# Nanobody design review: FeS cluster biogenesis domain-containing protein

Target, FeS cluster biogenesis domain-containing protein: MNIRITDEAKAAIHRLEREDKKVIRIRGTMTNSCSIFVDVDLIWDTYNADDVVYEDEHLIVQMDSFTKDYTGDTLKLDYKTTGFSITTPSETLVYGLSIKK

Starting nanobody, numbered sequentially along the chain: QVQLVESGGGLVQPGGSLRLSCAASGSILIPVGRGWYRQAPGKQRELVAHIFLSGMKIYADSVKGRFTISRDNAKNTVYLQMNSLKPEDTAVYYCNEEQRDFRGPSGGSGKRYDSWGQGTQVTVSS

This is the structural model for those sequences.
Amino acid sequence: MNIRITDEAKAAIHRLEREDKKVIRIRGTMTNSCSIFVDVDLIWDTYNADDVVYEDEHLIVQMDSFTKDYTGDTLKLDYKTTGFSITTPSETLVYGLSIKK
Amino acid sequence: QVQLVESGGGLVQPGGSLRLSCAASGSILIPVGRGWYRQAPGKQRELVAHIFLSGMKIYADSVKGRFTISRDNAKNTVYLQMNSLKPEDTAVYYCNEEQRDFRGPSGGSGKRYDSWGQGTQVTVSS
């Protein structure tokens, strides 16, 4: 898994009033009522060593195996005036996110 | 609006094989995933197999190991190879395509659109 977290995204995360070492999850949630659909969002999370896809001094980013399979090998987490965005080389998965509790 | 055309259904003996095709045309929205669903008389429509844009595949437990979903991007067509067919596989098989419009003010995963084909009958009987 290759994940790039832009300087803009790191800065936006750092500005949030939380503990110094922050743990977030990129979460894929599959719904299966009428048809298959996967929603991708960002949530605050507790550490799970098995799911770590990125770590630096102040930030851990986590994904479960389903979400890694859904997104593919390469992700970018970015921050724009609209909020956080998650993209792959082939598509935008989601934009305009805040980090949910 | 995307148009989905299923083909390849028919009558087959137990243990036999069929290959379903789902060709898509007319859409300018970005496809996110395409799948096969089936509905037998008196039952709810159920997922059979789905392939996401990333290439990830999921299958219903009842068909794992017997059915294989695949995609040909050049033909904009998704296939369902059905092997070792059983009488309980008898159903109308529908193709579904999910598309998204990311140009909404709401953010998130974008606005979701589902398109369905007309269905193709698969009958497994001696």

All structures and binding effects described here are computational predictions, not measurements.

1. F52I/D114Q is predicted to bind worse than the parent, the starting nanobody. In the parent, F52 of CDR2 rests against target I36, V38 and Y70, while D114 of CDR3 hydrogen-bonds to target S35. Isoleucine may cover that hydrophobic patch less well than a ring, but the candidate has no reliable pose to show this.

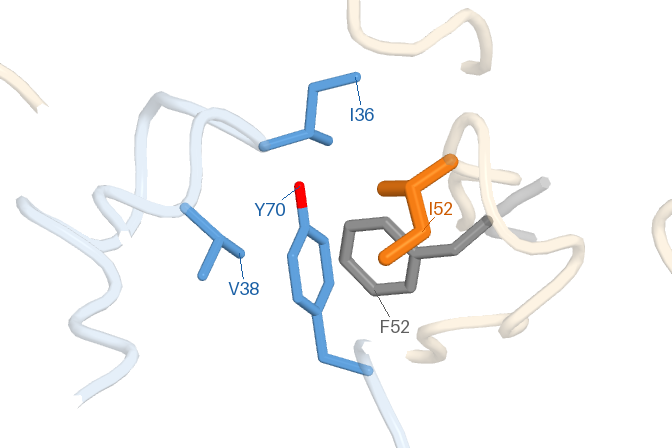
F52I beside target I36, V38 and Y70, with the old side chain gray, the new one orange and target residues blue. These views use one predicted model apiece and draw its polar contacts as dashes; the discussion ignores those that don't recur across predictions.

2. I58V/R100G is also computed to be unfavorable. Valine shortens a CDR2 side chain that touches target I36. Glycine removes the CDR3 arginine that hydrogen-bonds to target Y70 and the V38 backbone. Either loss could matter, and the new binding mode is uncertain.

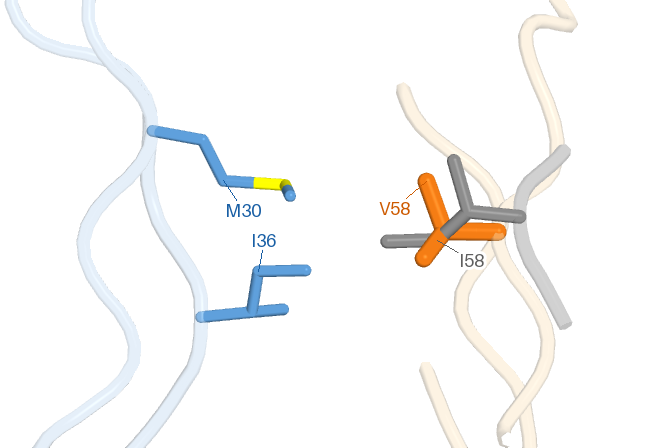
I58V with target M30 and I36.

3. With F102P/R112Y, both in CDR3, the modelled interface deteriorates. The parent's F102 lies against target strand residues T92, L93 and Y95 and makes a backbone hydrogen bond with Y95, while R112 leans on target F37. Proline lacks both the aromatic ring and the backbone NH, a plausible cost, though no dependable pose emerges.

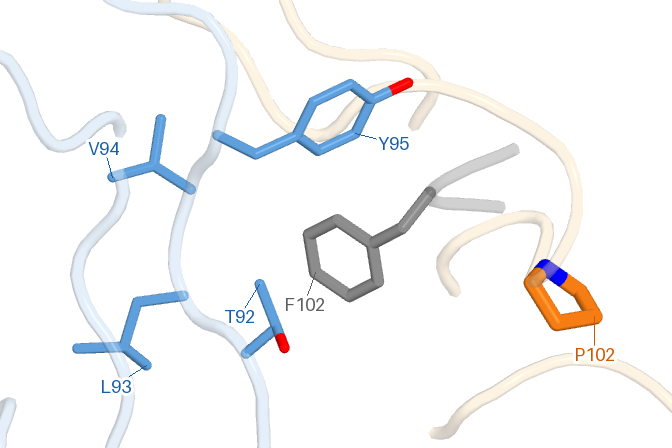
F102P, laid onto the parent's pose, with target T92, L93, V94 and Y95.

4. G108Q/D114N, also in CDR3, is predicted to bind more weakly. G108 pairs backbone to backbone with target Y95, where a side chain might disturb the fit. Asparagine removes the charge from the partner of target S35. The candidate cannot be placed with confidence, so both explanations are tentative.

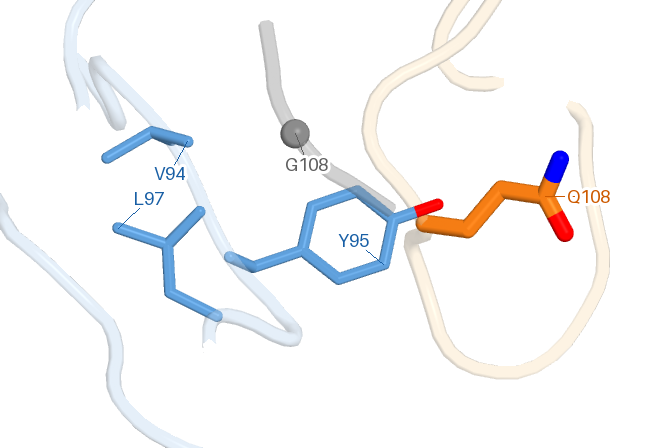
G108Q, laid onto the parent's pose, with target V94, Y95 and L97.

5. S109G/R112Y is predicted to be harmful. S109 of CDR3 only grazes target D39, V40, L93 and V94, so glycine gives up little direct contact but may loosen the loop. Tyrosine replaces a flexible cation with a rigid ring beside target F37. The resulting pose is unresolved.

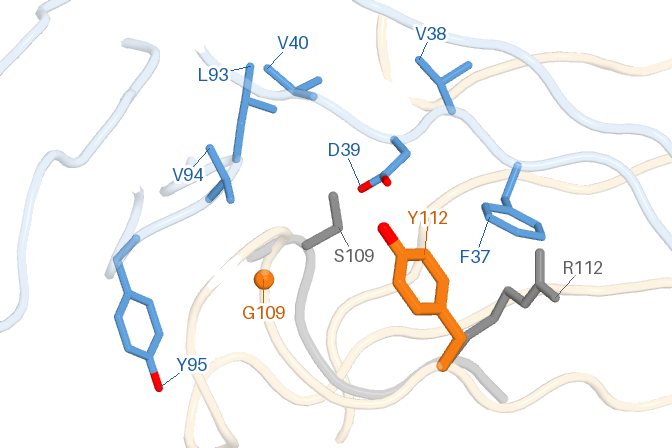
R112Y and S109G near target F37, D39, V40, L93 and V94.

6. S54N/G108F is predicted to bind worse. S54 of CDR2 hydrogen-bonds to the backbone of target helix residues D69 and Y70, a geometry that the longer asparagine may miss. Phenylalanine adds bulk where CDR3 meets the target Y95 backbone. Neither idea can be checked without a trustworthy pose.

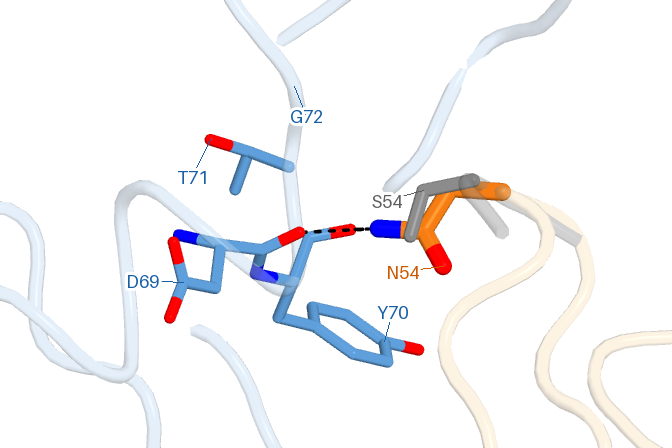
S54N with target D69, Y70, T71 and G72.

7. F102P/S109G/R112Y, which combines the CDR3 substitutions of candidates 3 and 5, is computed to be unfavorable. It alters the contacts with both target strands, around F37 and Y95, and yields no settled pose. R112Y is common to all three candidates but never appears alone, so it cannot take the blame.

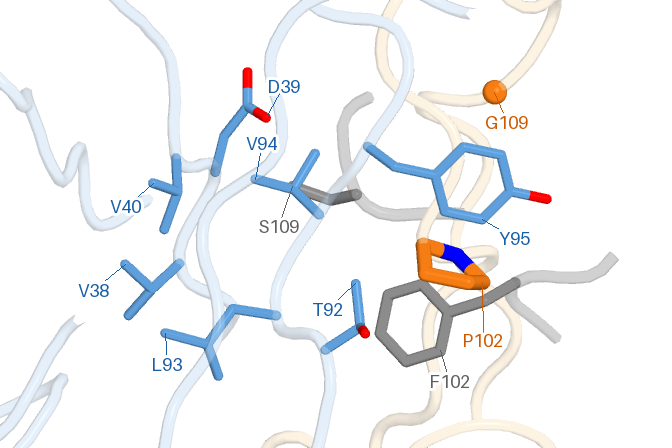
F102P and S109G near target V38 to V40 and T92 to Y95.

8. E98D/D114L, in CDR3, is predicted to be harmless, with about the same outcome as the parent, which is retained. The shorter D98 largely withdraws from target F37, and L114 touches target S35 without the former hydrogen bond. The binder's R112 gains hydrogen bonds to target S35 and the I36 backbone, which may compensate.

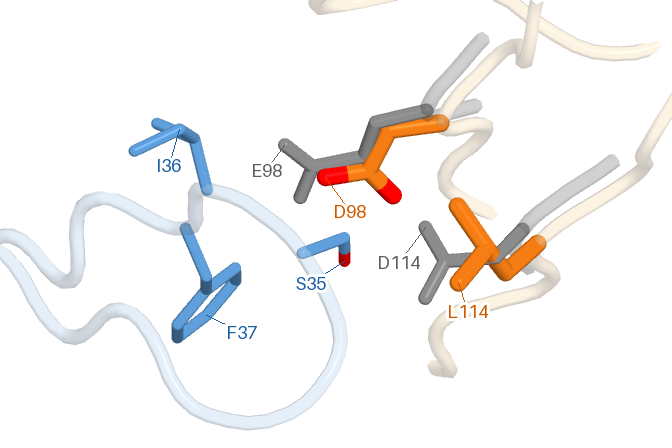
E98D and D114L with target S35, I36 and F37.

9. V32H/M56F is predicted to bind far more tightly and becomes the parent. V32 of CDR1 has no stable contact, whereas H32 reaches target E91, a suitable neighbor for a polar ring. In CDR2, F56 keeps the methionine's contacts with target F66 and D69 but loses Y70. The new CDR1 contact is an attractive explanation, although the two substitutions are not separated.

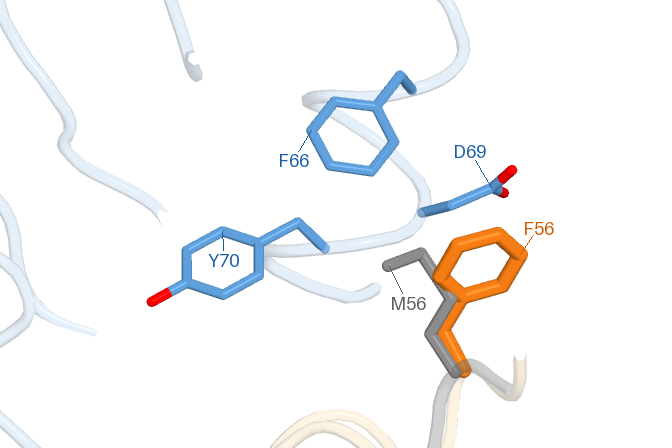
M56F with target F66, D69 and Y70.

10. With F52L/E98M, the modelled interface deteriorates sharply. Leucine replaces the CDR2 ring over target I36, V38 and Y70, and methionine removes a CDR3 charge near target F37. No credible pose remains. As in candidate 1, an aliphatic side chain may be a poor stand-in for F52.

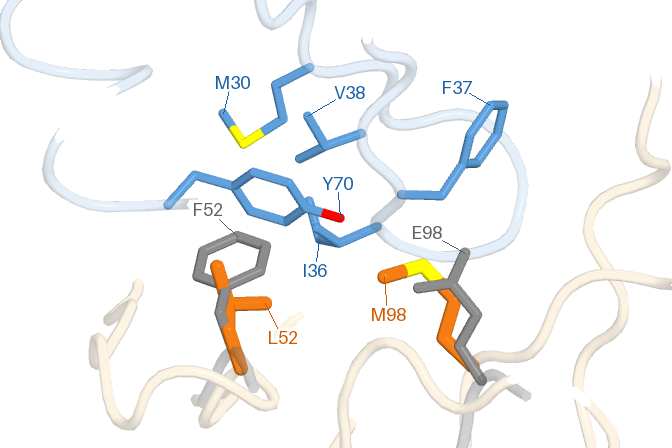
F52L and E98M, laid onto the parent's pose, with target M30, I36, F37, V38 and Y70.

11. F52I/N96S/S106R is predicted to bind much worse, again without a reliable pose. The parent's CDR3 residues N96 and S106 only brush target S35 and Y95, respectively. Losing the well-engaged F52 ring is therefore the leading suspect, though the other substitutions could reshape the loop.

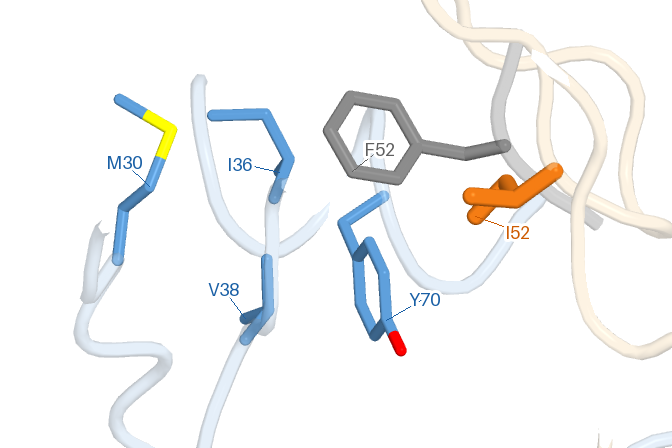
F52I with target M30, I36, V38 and Y70.

12. L53R/P105G/G107K is predicted to bind better and is carried forward. In CDR2, L53 simply touches target E91, while R53 adds a salt bridge to it and a hydrogen bond to target S90. In CDR3, K107 reaches target G96, and position 105 stays marginal.

Elsewhere, the binder's H32 shifts its packing from target E91 to Y70 and hydrogen-bonds to that tyrosine. F102 picks up target V94, and G104 loses its backbone bond to target Y95. Charge pairing with E91 probably contributes, but all three substitutions share the result.

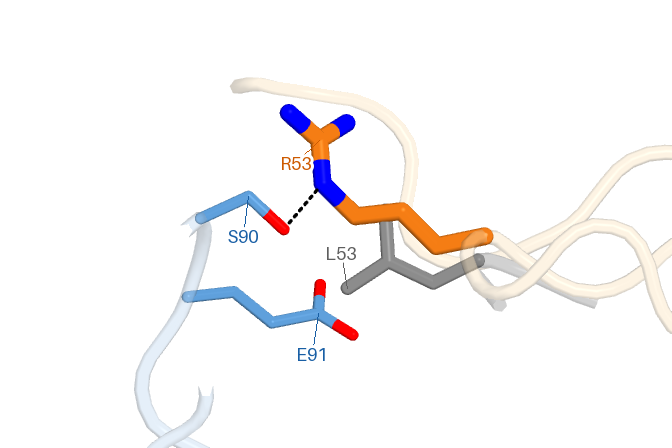
L53R with target S90 and E91.

13. R53Q/R100A/K107S is computed to be strongly unfavorable. Q53 still touches target E91 but loses the salt bridge and the S90 hydrogen bond. A100 gives up the bond to the target V38 backbone, and S107 no longer reaches target G96. The binder's S109 also loses its bond to the target V40 backbone. New hydrogen bonds from binder F102 and R112 apparently cannot make up for removing three long, basic side chains.

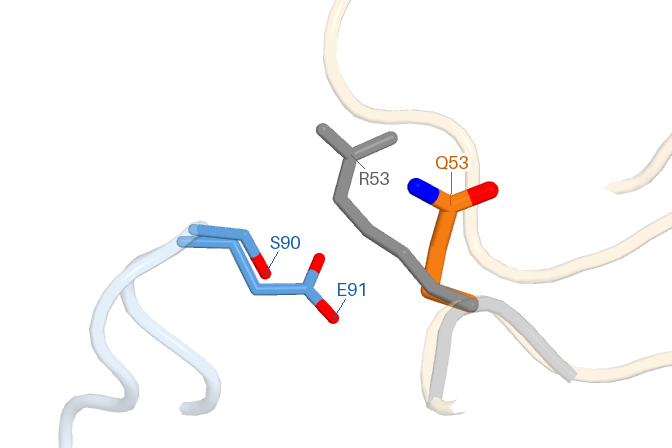
R53Q with target S90 and E91.

14. N96Y/D114R, in CDR3, is predicted to bind far more weakly. Y96 makes only glancing contact with target I36, and R114 touches target S35 without a hydrogen bond. Framework residue Y37 loses both its contact with target S35 and its bond to the I36 backbone, and S109 lets go of target V40, despite some gains at target S90 and Y70. Candidate 8 tolerates losing the D114 bond, so crowding by the larger side chains seems the likelier cause.

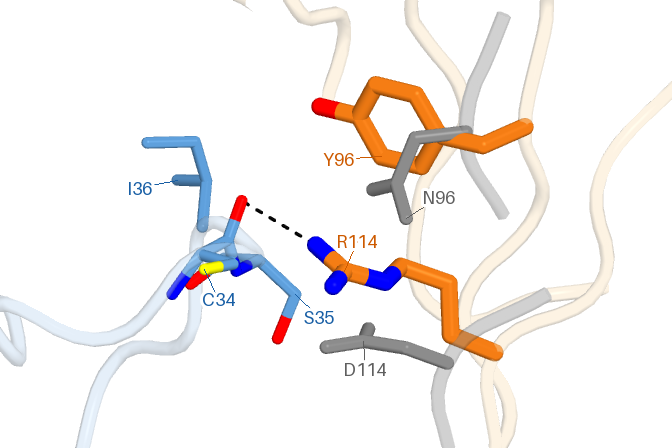
D114R and N96Y with target C34, S35 and I36.

15. With F56M/R112K, the modelled interface improves, and the candidate becomes the parent. The restored CDR2 methionine regains target Y70 alongside F66 and D69. In CDR3, K112 keeps the arginine's contact with target F37 and its hydrogen bond to S35, though not the bond to the S35 backbone. R53 gains a bond to the target S90 backbone, while framework L47 leaves target I36. Methionine may fit the helix better, which would point to H32 as the source of candidate 9's gain, but neither effect is isolated.

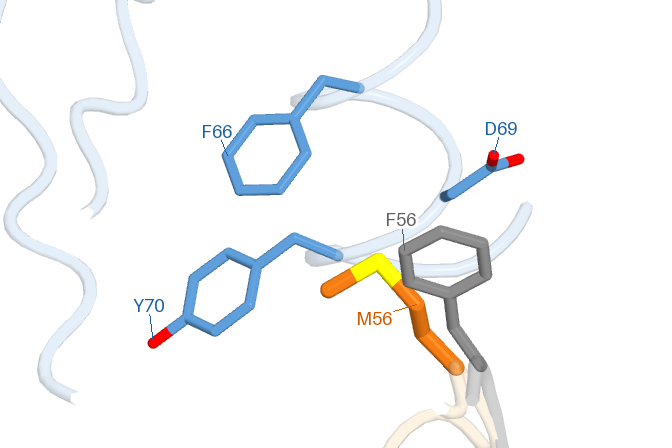
F56M with target F66, D69 and Y70.

16. E98V/S106N, in CDR3, is predicted to be very harmful. V98 sits more closely against target F37 than the glutamate does, and position 106 remains peripheral to target Y95. Although a few other contacts appear, H32 loses a hydrogen bond to target E91, and F102 loses target L93 and V94. The modelled cost may thus be indirect, through rearranged loops.

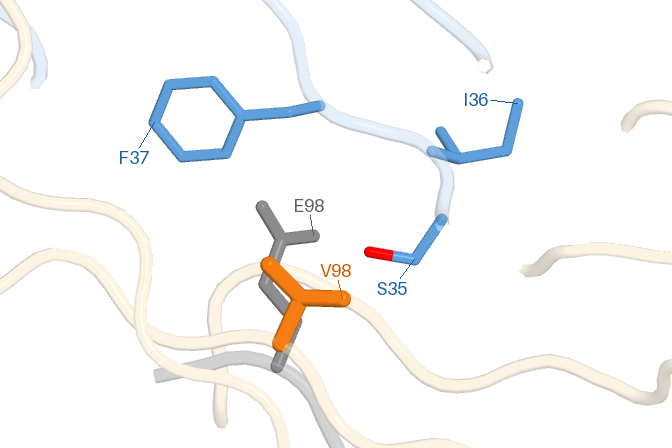
E98V with target S35, I36 and F37.

Candidate 15 is the best design overall. It carries V32H/L53R/P105G/G107K/R112K, has a confidently modelled interface and is predicted to bind far better than the starting nanobody.

Final sequence: QVQLVESGGGLVQPGGSLRLSCAASGSILIPHGRGWYRQAPGKQRELVAHIFRSGMKIYADSVKGRFTISRDNAKNTVYLQMNSLKPEDTAVYYCNEEQRDFRGGSKGSGKKYDSWGQGTQVTVSS

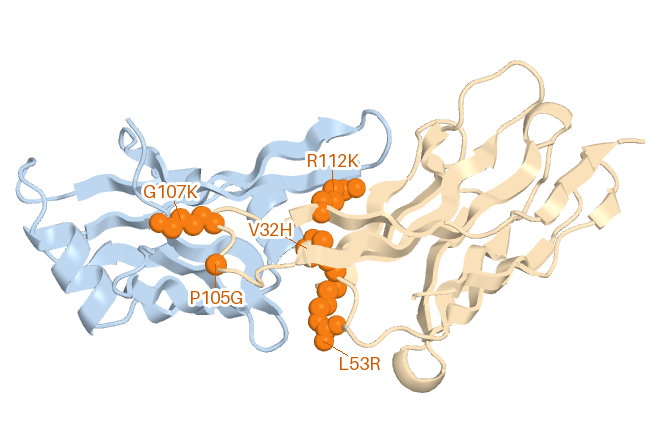
The final complex, with the target pale blue, the binder pale orange and side chains that differ from the start as orange spheres.

The predictions favor hydrophobic cover for target I36, V38, F66 and Y70, supplied by an aromatic F52 with M56 and I58. They favor hydrogen-bond donors around target Y70, S90 and E91: histidine at binder position 32, arginine at 53 and a small serine at 54 against the helix backbone. Along target T92 to G96, the preferred CDR3 has an aromatic F102, a long K107 and a glycine at 108 for backbone pairing. Target S35 to V40 is served by hydrogen bonds from binder Y37, R100, S109, K112 and D114, with the last appearing replaceable.

Every candidate combines substitutions, so the cautions are inferences. The predictions argue against aliphatic replacements for F52, proline at 102, side chains at 108, tyrosine at 112 and stripping the basic residues at 53, 100 and 107. They also disfavor enlarging 96 and 114 together, and putting a hydrophobic residue at 98, where only acidic side chains hold up.